A tryptophan sits on a helix of our target, a DUF2171 domain-containing protein from Gammaproteobacteria, with a glutamate and a tyrosine close by. That helix, nearby strands and an aspartate-bearing loop form most of the site facing our antibody Fv. Every structure and binding effect here is a model prediction, not an experimental finding.

The target: MNYIDGQTAMVGDEVLIDGRHKGIVVACIDSGQYTAQYPQSEWAYLVEGTLIDTDFGGLIHYKNSANESIALVKRGVNL

The starting antibody: VH: QVQLVQSGAEVKKPGASVKVSCKAFGYTSKPAYDHWVRQAPGQGLEWVGWIFPNSGRTNYAQKFQGRVTMTRDTSISTAYMELSRLRSDDTAVYYCARYYFTPDGLQIWGQGTMVTVSS VL: DIQMTQSPSSVSASVGDRVTIACRASESRLYGFNWYQQRPGKAPQLLIYAADSLKSGVPSRFSGSGSGTDFTLTINSLQPEDFATYYCQQHRNHTYTFGGGTKLEIK

Predicted starting complex, target first:
């Protein structure tokens, strides 16, 4: 999945959805990036898209054809 | 398009266990949790917990920890909720509900299963 | 688990009235907030998700608002089919809690 500015989604990214809602990218299924909490073995079956943990609906799966505007706010830092 | 159909009413004695089933009909590739919610006669809704059908991972309300077990059989698209050491205040209608991880907030509810616990 | 306080517990109103139902969460920073309608003998039905987003097919006389700990459901110009019980629900960290419910009765 690419953001509205063309950058590729990466795990740990802070995003703004439709200009109003915050989220954290927790898995990037397209690029095979997963986390311990969202492992490949559980989530790769979705084939495409990105899992974002949102401040309005919790975990949401965004397909690459999603109509929502998703903008990169900040790349994640190692913690 | 998805429908959830639950098992029939149950009558149990205190101290027994009950296992309610929830079978999904229809196509879906969308990710979801299968929730269980109960409602005692004349009372409000109470969240029991959820299961993620893909992995079998669960999360239970604190009140039910140690008494509830949720499982699934993916080969028959069926989720189960088992409640042990039943007491009279467990008398309720038990609903299953599928909450999809989609921006539109899609939910599908089963018809409910009455569980009566009486001596 | 987060507690939800829903008020009032019941309301008597007439067709055409405006009704407001409130929910208060014991903690802020909820990850989701829903409103449900339940008719007698039926499963609950989702009305509003994300605090203010109407589910498809829900009439525009229903609206939700709020943030933080305080949320409201408003029904403008009540119709006969709106006499039901209404529940709020929050979720945070994958844990869910319903409010105690508000029974809306015909006056």
């Amino acid at each position: 999945m690419n953001y509205i500015d063309g950058q590729t989604a990466m795990v740990g990214d802070e995003v703004l959805i439709d200009g109003r809602h915050k989220g954290i990218v927790v898995a990037c299924i397209d690029s095979g990036q997963y986390t311990a909490q969202y492992p490949q073995s559980e989530w790769a079956y979705l084939v495409e898209g990105t899992l974002i943990d949102t401040d309005f609906g919790g975990l949401i799966h965004y397909k690459n054809s999603a109509n929502e505007s998703i903008a990169l706010v900040k790349r994640g830092v190692n913690l | 398009q998805v429908q959830l159909v639950q098992s029939g009413a149950e009558v149990k004695k205190p101290g027994a266990s009950v296992k309610v089933s929830c079978k999904a009909f229809g196509y879906t590739s969308k990710p979801a949790y299968d929730h269980w919610v109960r409602q005692a006669p004349g009372q409000g809704l109470e969240w029991v917990g959820w299961i993620f059908p893909n992995s079998g991972r669960t999360n239970y309300a604190q009140k039910f920890q140690g008494r509830v077990t949720m499982t699934r059989d993916t080969s028959i698209s069926t989720a189960y909720m088992e409640l042990s050491r039943l007491r009279s205040d467990d008398t309720a209608v038990y609903y299953c509900a599928r909450y999809y991880f989609t921006p539109d907030g899609l939910q599908i509810w089963g018809q409910g299963t009455m569980v009566t616990v009486s001596s | 688990d987060i507690q939800m306080t829903q008020s009032p517990s019941s309301v008597s109103a007439s067709v055409g009235d405006r009704v407001t139902i409130a929910c208060r969460a014991s903690e802020s920073r909820l990850y989701g907030f829903n409103w449900y309608q339940q008719r007698p003998g039926k499963a609950p039905q989702l009305l509003i998700y994300a605090a203010d987003s109407l589910k498809s097919g829900v009439p525009s006389r229903f609206s939700g608002s709020g943030s933080g700990t305080d949320f409201t459901l408003t029904i403008n110009s009540l119709q006969p089919e709106d006499f039901a019980t209404y529940y709020c629900q929050q979720h945070r960290n994958h844990t869910y809690t319903f409010g105690g419910g508000t029974k809306l009765e015909i006056k």

Numbering is sequential along each chain. Heavy-chain and light-chain residues are the antibody's, and each round begins from the parent, the best design so far.

Heavy-chain F101, in CDR-H3, rests against target W43, L59 and I60 and shares a backbone hydrogen bond with target H61. Might the F101P variant be expected to bind more poorly? Yes, much poorer binding is expected. No reliable pose emerges, plausibly because proline lacks a backbone NH and reaches less of the hydrophobic surface.

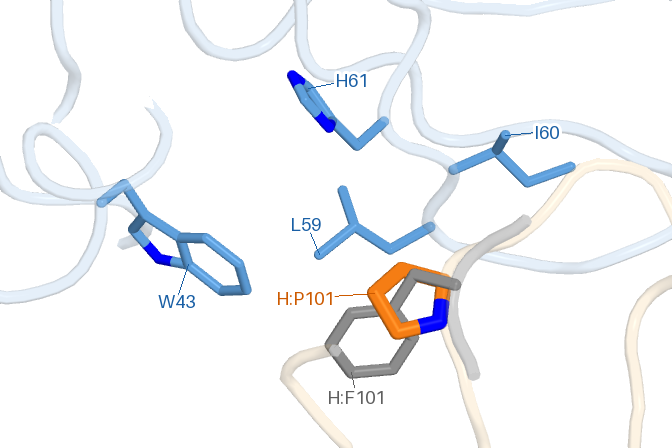
Heavy-chain F101P, with the old side chain gray, the new one orange, and target W43, L59, I60 and H61 blue. Only one of the repeated predictions is pictured each time, with dashes for its possible hydrogen bonds; the text counts only contacts that most of the models share.

Heavy-chain T102 grazes target I60, while light-chain D52, in CDR-L2, forms a salt bridge with target R20. Are T102W and D52Q together favourable or unfavourable for predicted binding? Unfavourable. The antibody's placement becomes uncertain, and either the added bulk or the lost charge could be responsible.

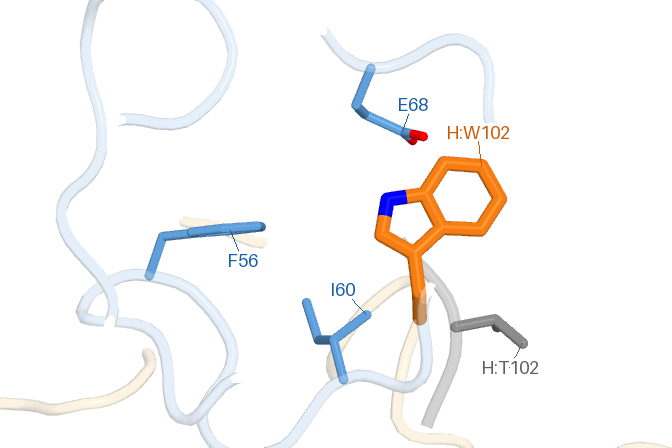
Heavy-chain T102W laid onto the parent's pose, near target F56, I60 and E68.

Next to that threonine, heavy-chain P103 lies against target I60, Y62 and E68. In which direction do heavy-chain T102M and P103F push modelled binding? Steeply downward. The complex has no dependable arrangement; two larger side chains may crowd CDR-H3 off the target.

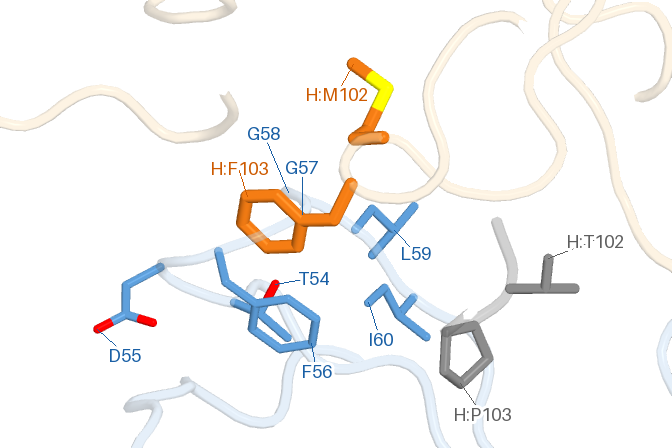
Heavy-chain T102M and P103F laid onto the parent's pose, beside target T54 through I60.

In CDR-H2, heavy-chain F52 covers target E42, W43 and Y45, and heavy-chain R57 makes a salt bridge to that glutamate. How is predicted binding affected by F52V with R57N? Very negatively. No convincing pose remains. The pair removes both an aromatic ring and a positive charge, so we cannot apportion the blame.

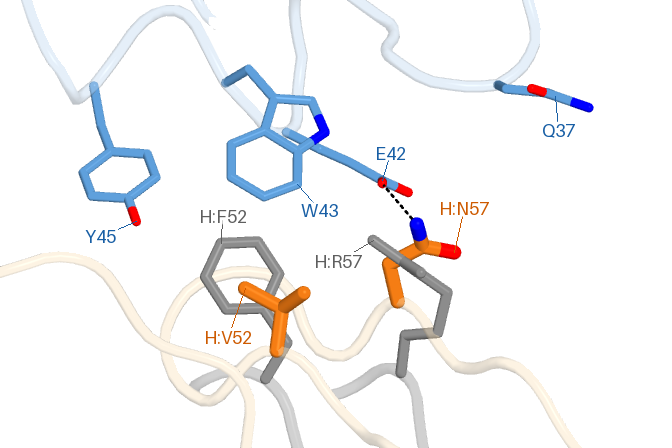
Heavy-chain F52V and R57N near target E42, W43 and Y45.

Stay with that ring against the target helix. What does heavy-chain F52Y alone do to computed affinity? Lowers it. The pose is uncertain, but the only addition is a hydroxyl, which suggests little tolerance for extra size or polarity here.

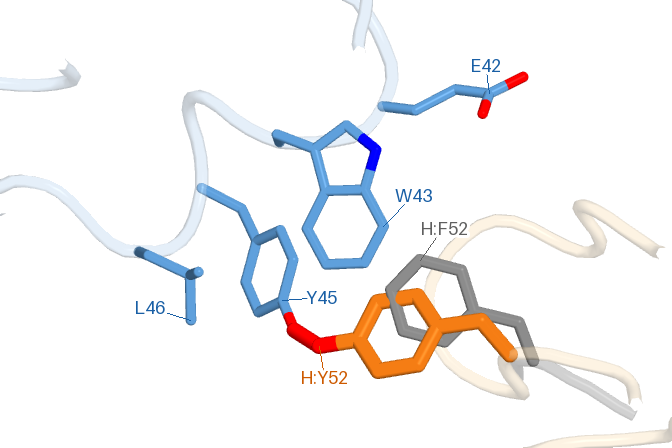
Heavy-chain F52Y near target E42, W43, Y45 and L46.

Now combine heavy-chain F52Y with light-chain D52E, which lengthens the partner of target R20. Does this compromise recognition? Yes, predicted recognition is severely compromised, and the docking is unresolved. Since the loss exceeds that of F52Y alone, the longer acid probably adds a cost despite keeping its charge.

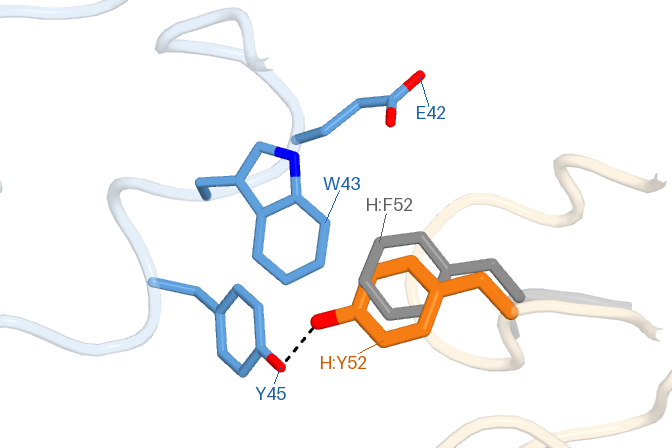
Heavy-chain F52Y beside target E42, W43 and Y45.

Light-chain H94, in CDR-L3, only brushes target Y38. Might H94V be expected to bind more poorly? Yes, poorer binding is expected. The variant cannot be placed reliably, and so faint a contact does not explain the loss.

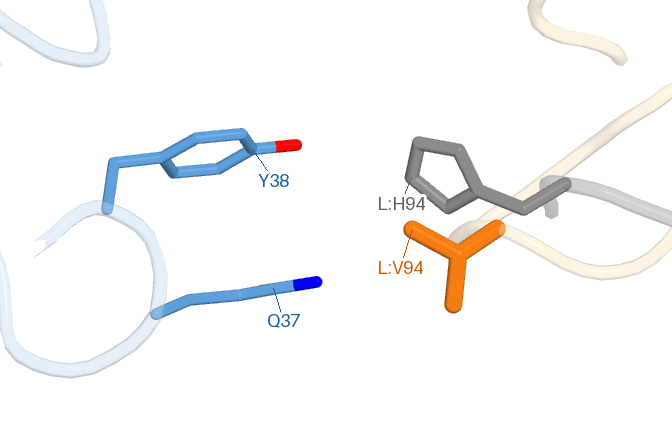
Light-chain H94V near target Q37 and Y38.

Heavy-chain F52G removes the whole side chain facing target E42, W43 and Y45. Is that favourable or unfavourable? Strongly unfavourable, by prediction, with no trustworthy pose. Glycine probably leaves a gap against the helix and may loosen the loop.

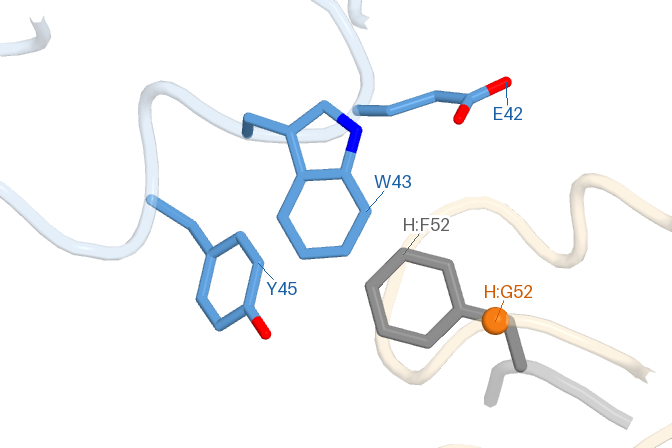
Heavy-chain F52G beside target E42, W43 and Y45.

Heavy-chain R57D reverses the charge paired with target E42, and light-chain F33M replaces a CDR-L1 ring that skims target F56. In which direction do they push computed binding? Far downward. No clear pose results. Repulsion between the acids is a reasonable guess, though the methionine may contribute.

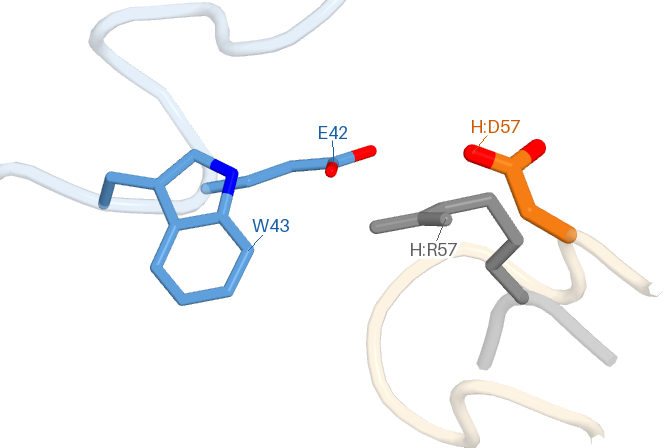
Heavy-chain R57D near target E42 and W43.

Heavy-chain N54, in CDR-H2, leans on target Y45. How is predicted binding affected by N54H? Very positively, and this variant becomes the parent. Histidine meets the same tyrosine, so the gain may come from a flat aromatic ring fitting it better than a small amide does.

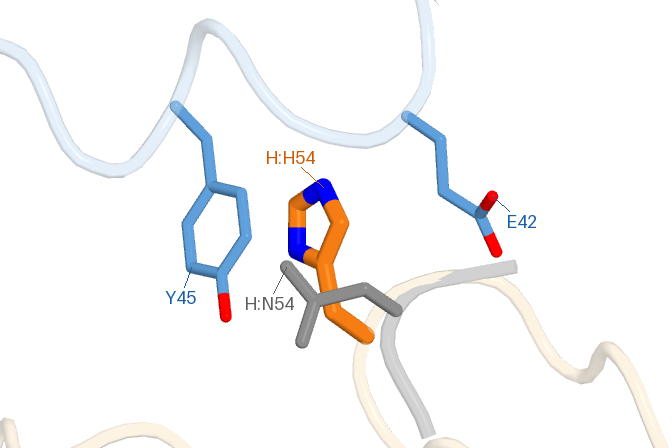
Heavy-chain N54H near target E42 and Y45.

Return to heavy-chain F101, against target W43, L59 and I60. What does F101L do to modelled affinity? Raises it, and the substitution is carried forward. Leucine keeps target W43, L59 and the backbone bond to H61. Heavy-chain Y33 now reaches target W43, while light-chain Y31 loses its backbone bond to target F56. A smaller hydrophobe perhaps lets its neighbours settle in, while keeping the NH that proline lacks.

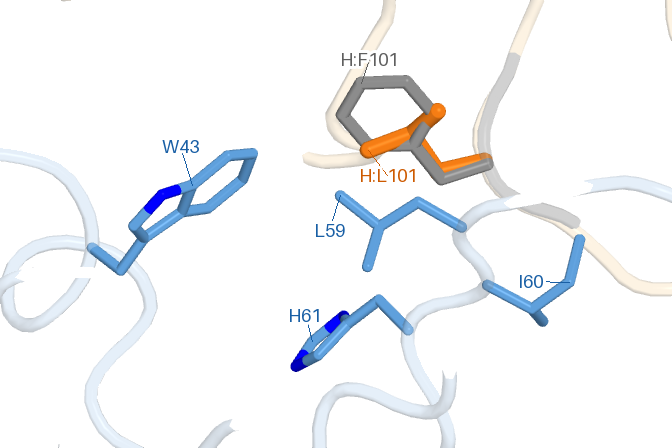
Heavy-chain F101L with target W43, L59, I60 and H61.

Heavy-chain P103 still touches target I60, Y62 and E68. Does P103L compromise recognition? Yes, predicted recognition suffers greatly. Leucine contacts target F56 and E68 instead, and light-chain Y31 loses its backbone bonds to target G57 and G58. Compact, rigid proline may help both chains seat, which would also fit the round containing P103F.

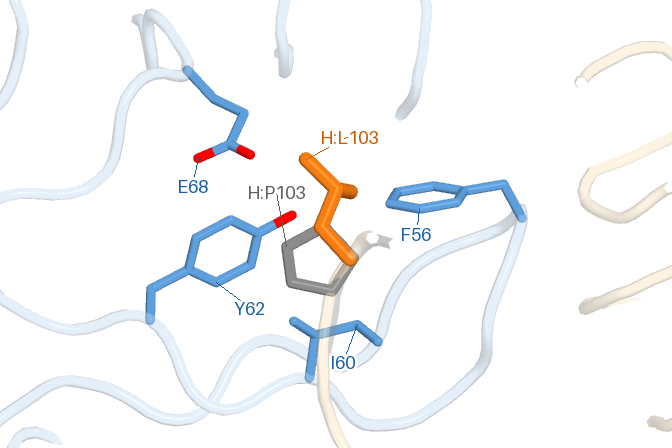
Heavy-chain P103L with target F56, I60, Y62 and E68.

Light-chain Y31, in CDR-L1, makes those backbone bonds and lies against target D53. Might Y31E be expected to bind more poorly? No; binding should be similar, and the parent stays. Glutamate puts like charges close together, yet the backbone bonds survive, suggesting that the main chain does much of the work here.

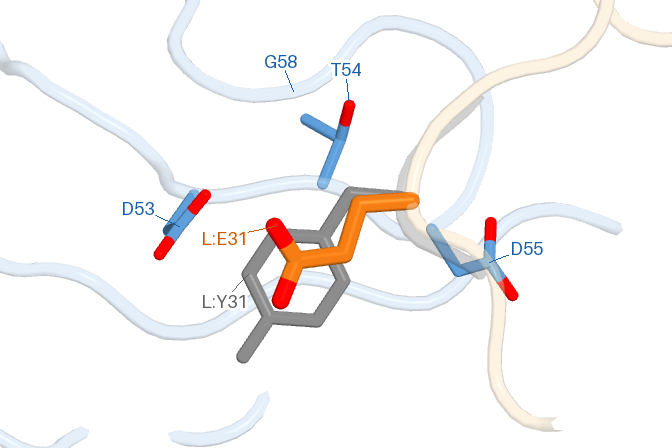
Light-chain Y31E near target D53, T54, D55 and G58.

Its neighbour, light-chain L30, scarcely reaches target D55. Is L30E favourable or unfavourable? Neither; the prediction looks neutral, and we keep the parent. Glutamate finds no lasting partner, perhaps facing solvent. Some contacts elsewhere lapse without evident cost, including heavy-chain Y33 with target W43.

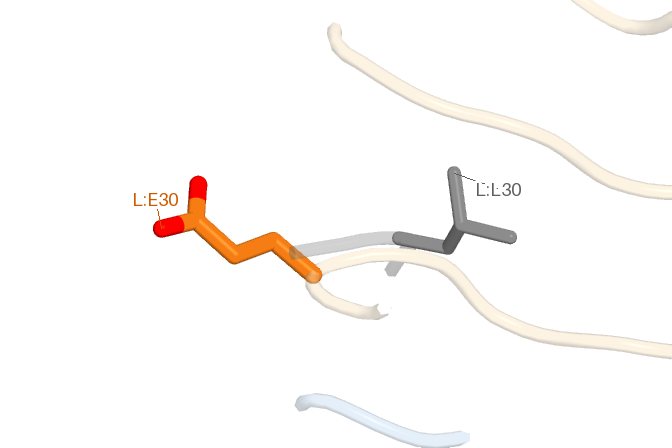
Light-chain L30E, with no target residue close enough to draw.

Heavy-chain R57 pairs with target E42, and light-chain A50, in CDR-L2, sits against target F56. In which direction do R57M and A50I push predicted binding? Sharply downward. Methionine touches the glutamate without a salt bridge, and isoleucine touches target H21 as well as F56. Lost attraction, crowding or both could account for the drop.

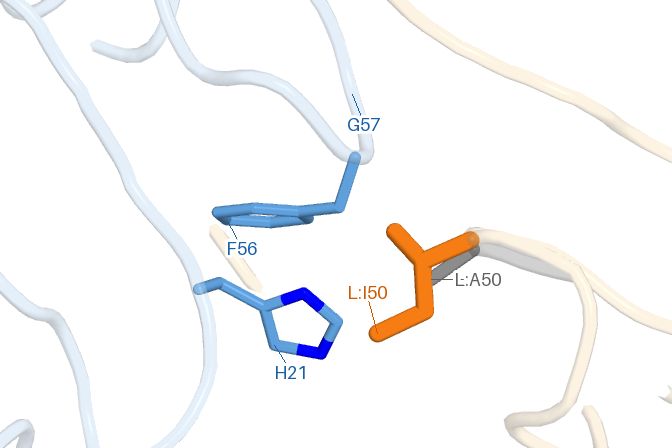
Light-chain A50I near target H21, F56 and G57.

Heavy-chain Y33, in CDR-H1, rests on target W43. How is computed binding affected by Y33D? It isn't, really, so the parent stands. Aspartate makes no stable contact, and light-chain Y31 and H94 let go of target D53 and Y38, respectively. These particular contacts seem dispensable.

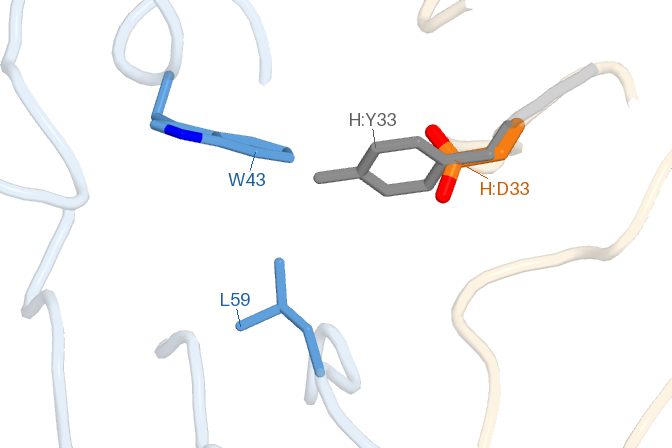
Heavy-chain Y33D near target W43 and L59.

Light-chain R29 has no steady partner, and light-chain L30 just grazes target D55. What do R29V and L30S do to predicted affinity? They raise it, giving a new parent. Serine nestles against target D55 and hydrogen-bonds to it, while valine brushes it. Light-chain Y31 trades a backbone bond with target G57 for one with D55, and leaves target D53 for H21. The new polar contacts plausibly help, but neither substitution is tested alone.

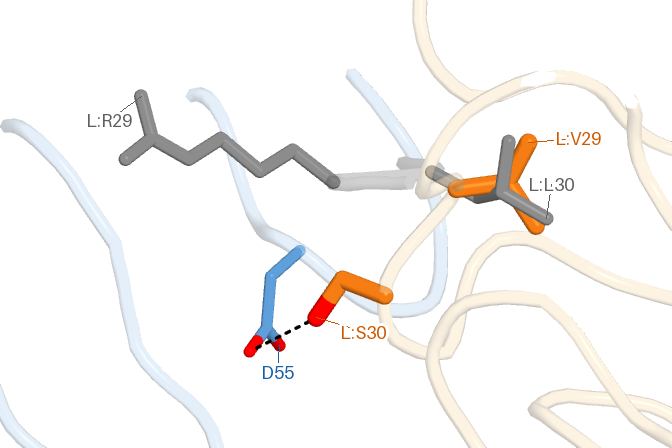
Light-chain R29V and L30S beside target D55, with the old binder laid onto the new pose.

Heavy-chain S55 hydrogen-bonds to target E42, and light-chain Y31 now touches target H21, D55 and F56. Do S55D and Y31H compromise recognition? Yes, modelled recognition is compromised. Histidine keeps most of the tyrosine's contacts, but the new aspartate sits near target E42, which also loses contact with heavy-chain F52. Repulsion is a likely cause, though the pair leaves that unproven.

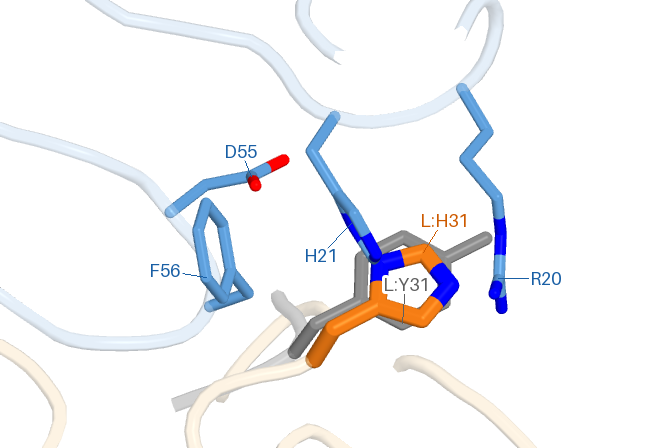
Light-chain Y31H near target R20, H21, D55 and F56.

The best design overall carries heavy-chain N54H and F101L with light-chain R29V and L30S, and is predicted to bind far better than the start.

Its sequence: VH: QVQLVQSGAEVKKPGASVKVSCKAFGYTSKPAYDHWVRQAPGQGLEWVGWIFPHSGRTNYAQKFQGRVTMTRDTSISTAYMELSRLRSDDTAVYYCARYYLTPDGLQIWGQGTMVTVSS VL: DIQMTQSPSSVSASVGDRVTIACRASESVSYGFNWYQQRPGKAPQLLIYAADSLKSGVPSRFSGSGSGTDFTLTINSLQPEDFATYYCQQHRNHTYTFGGGTKLEIK

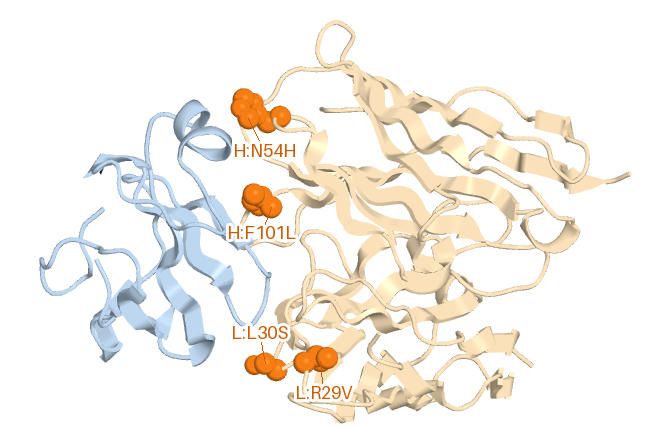
The whole final complex, with the target pale blue, the binder pale orange and side chains that differ from the start as orange spheres.

What, then, does this target want? Along its helix, the predictions favour heavy-chain F52 against target W43, heavy-chain H54 against target Y45, and a hydroxyl and a positive charge, heavy-chain S55 and R57, at target E42. Along the strand, they favour a moderate hydrophobe, heavy-chain L101, that keeps the backbone bond to target H61, with compact heavy-chain P103 nearby.

From the light chain, they favour V29 together with small, polar S30 beside target D55, backbone bonds from CDR-L1 to that loop, and probably small A50 at target F56 and short, acidic D52 at target R20. Heavy-chain Y33 and light-chain Y31 look more forgiving.

The predictions argue against shrinking or hydroxylating heavy-chain F52, proline at heavy-chain 101, bulk at heavy-chain 103 and valine at light-chain 94. Acids facing target E42 also look best avoided, although that lesson rests on paired substitutions.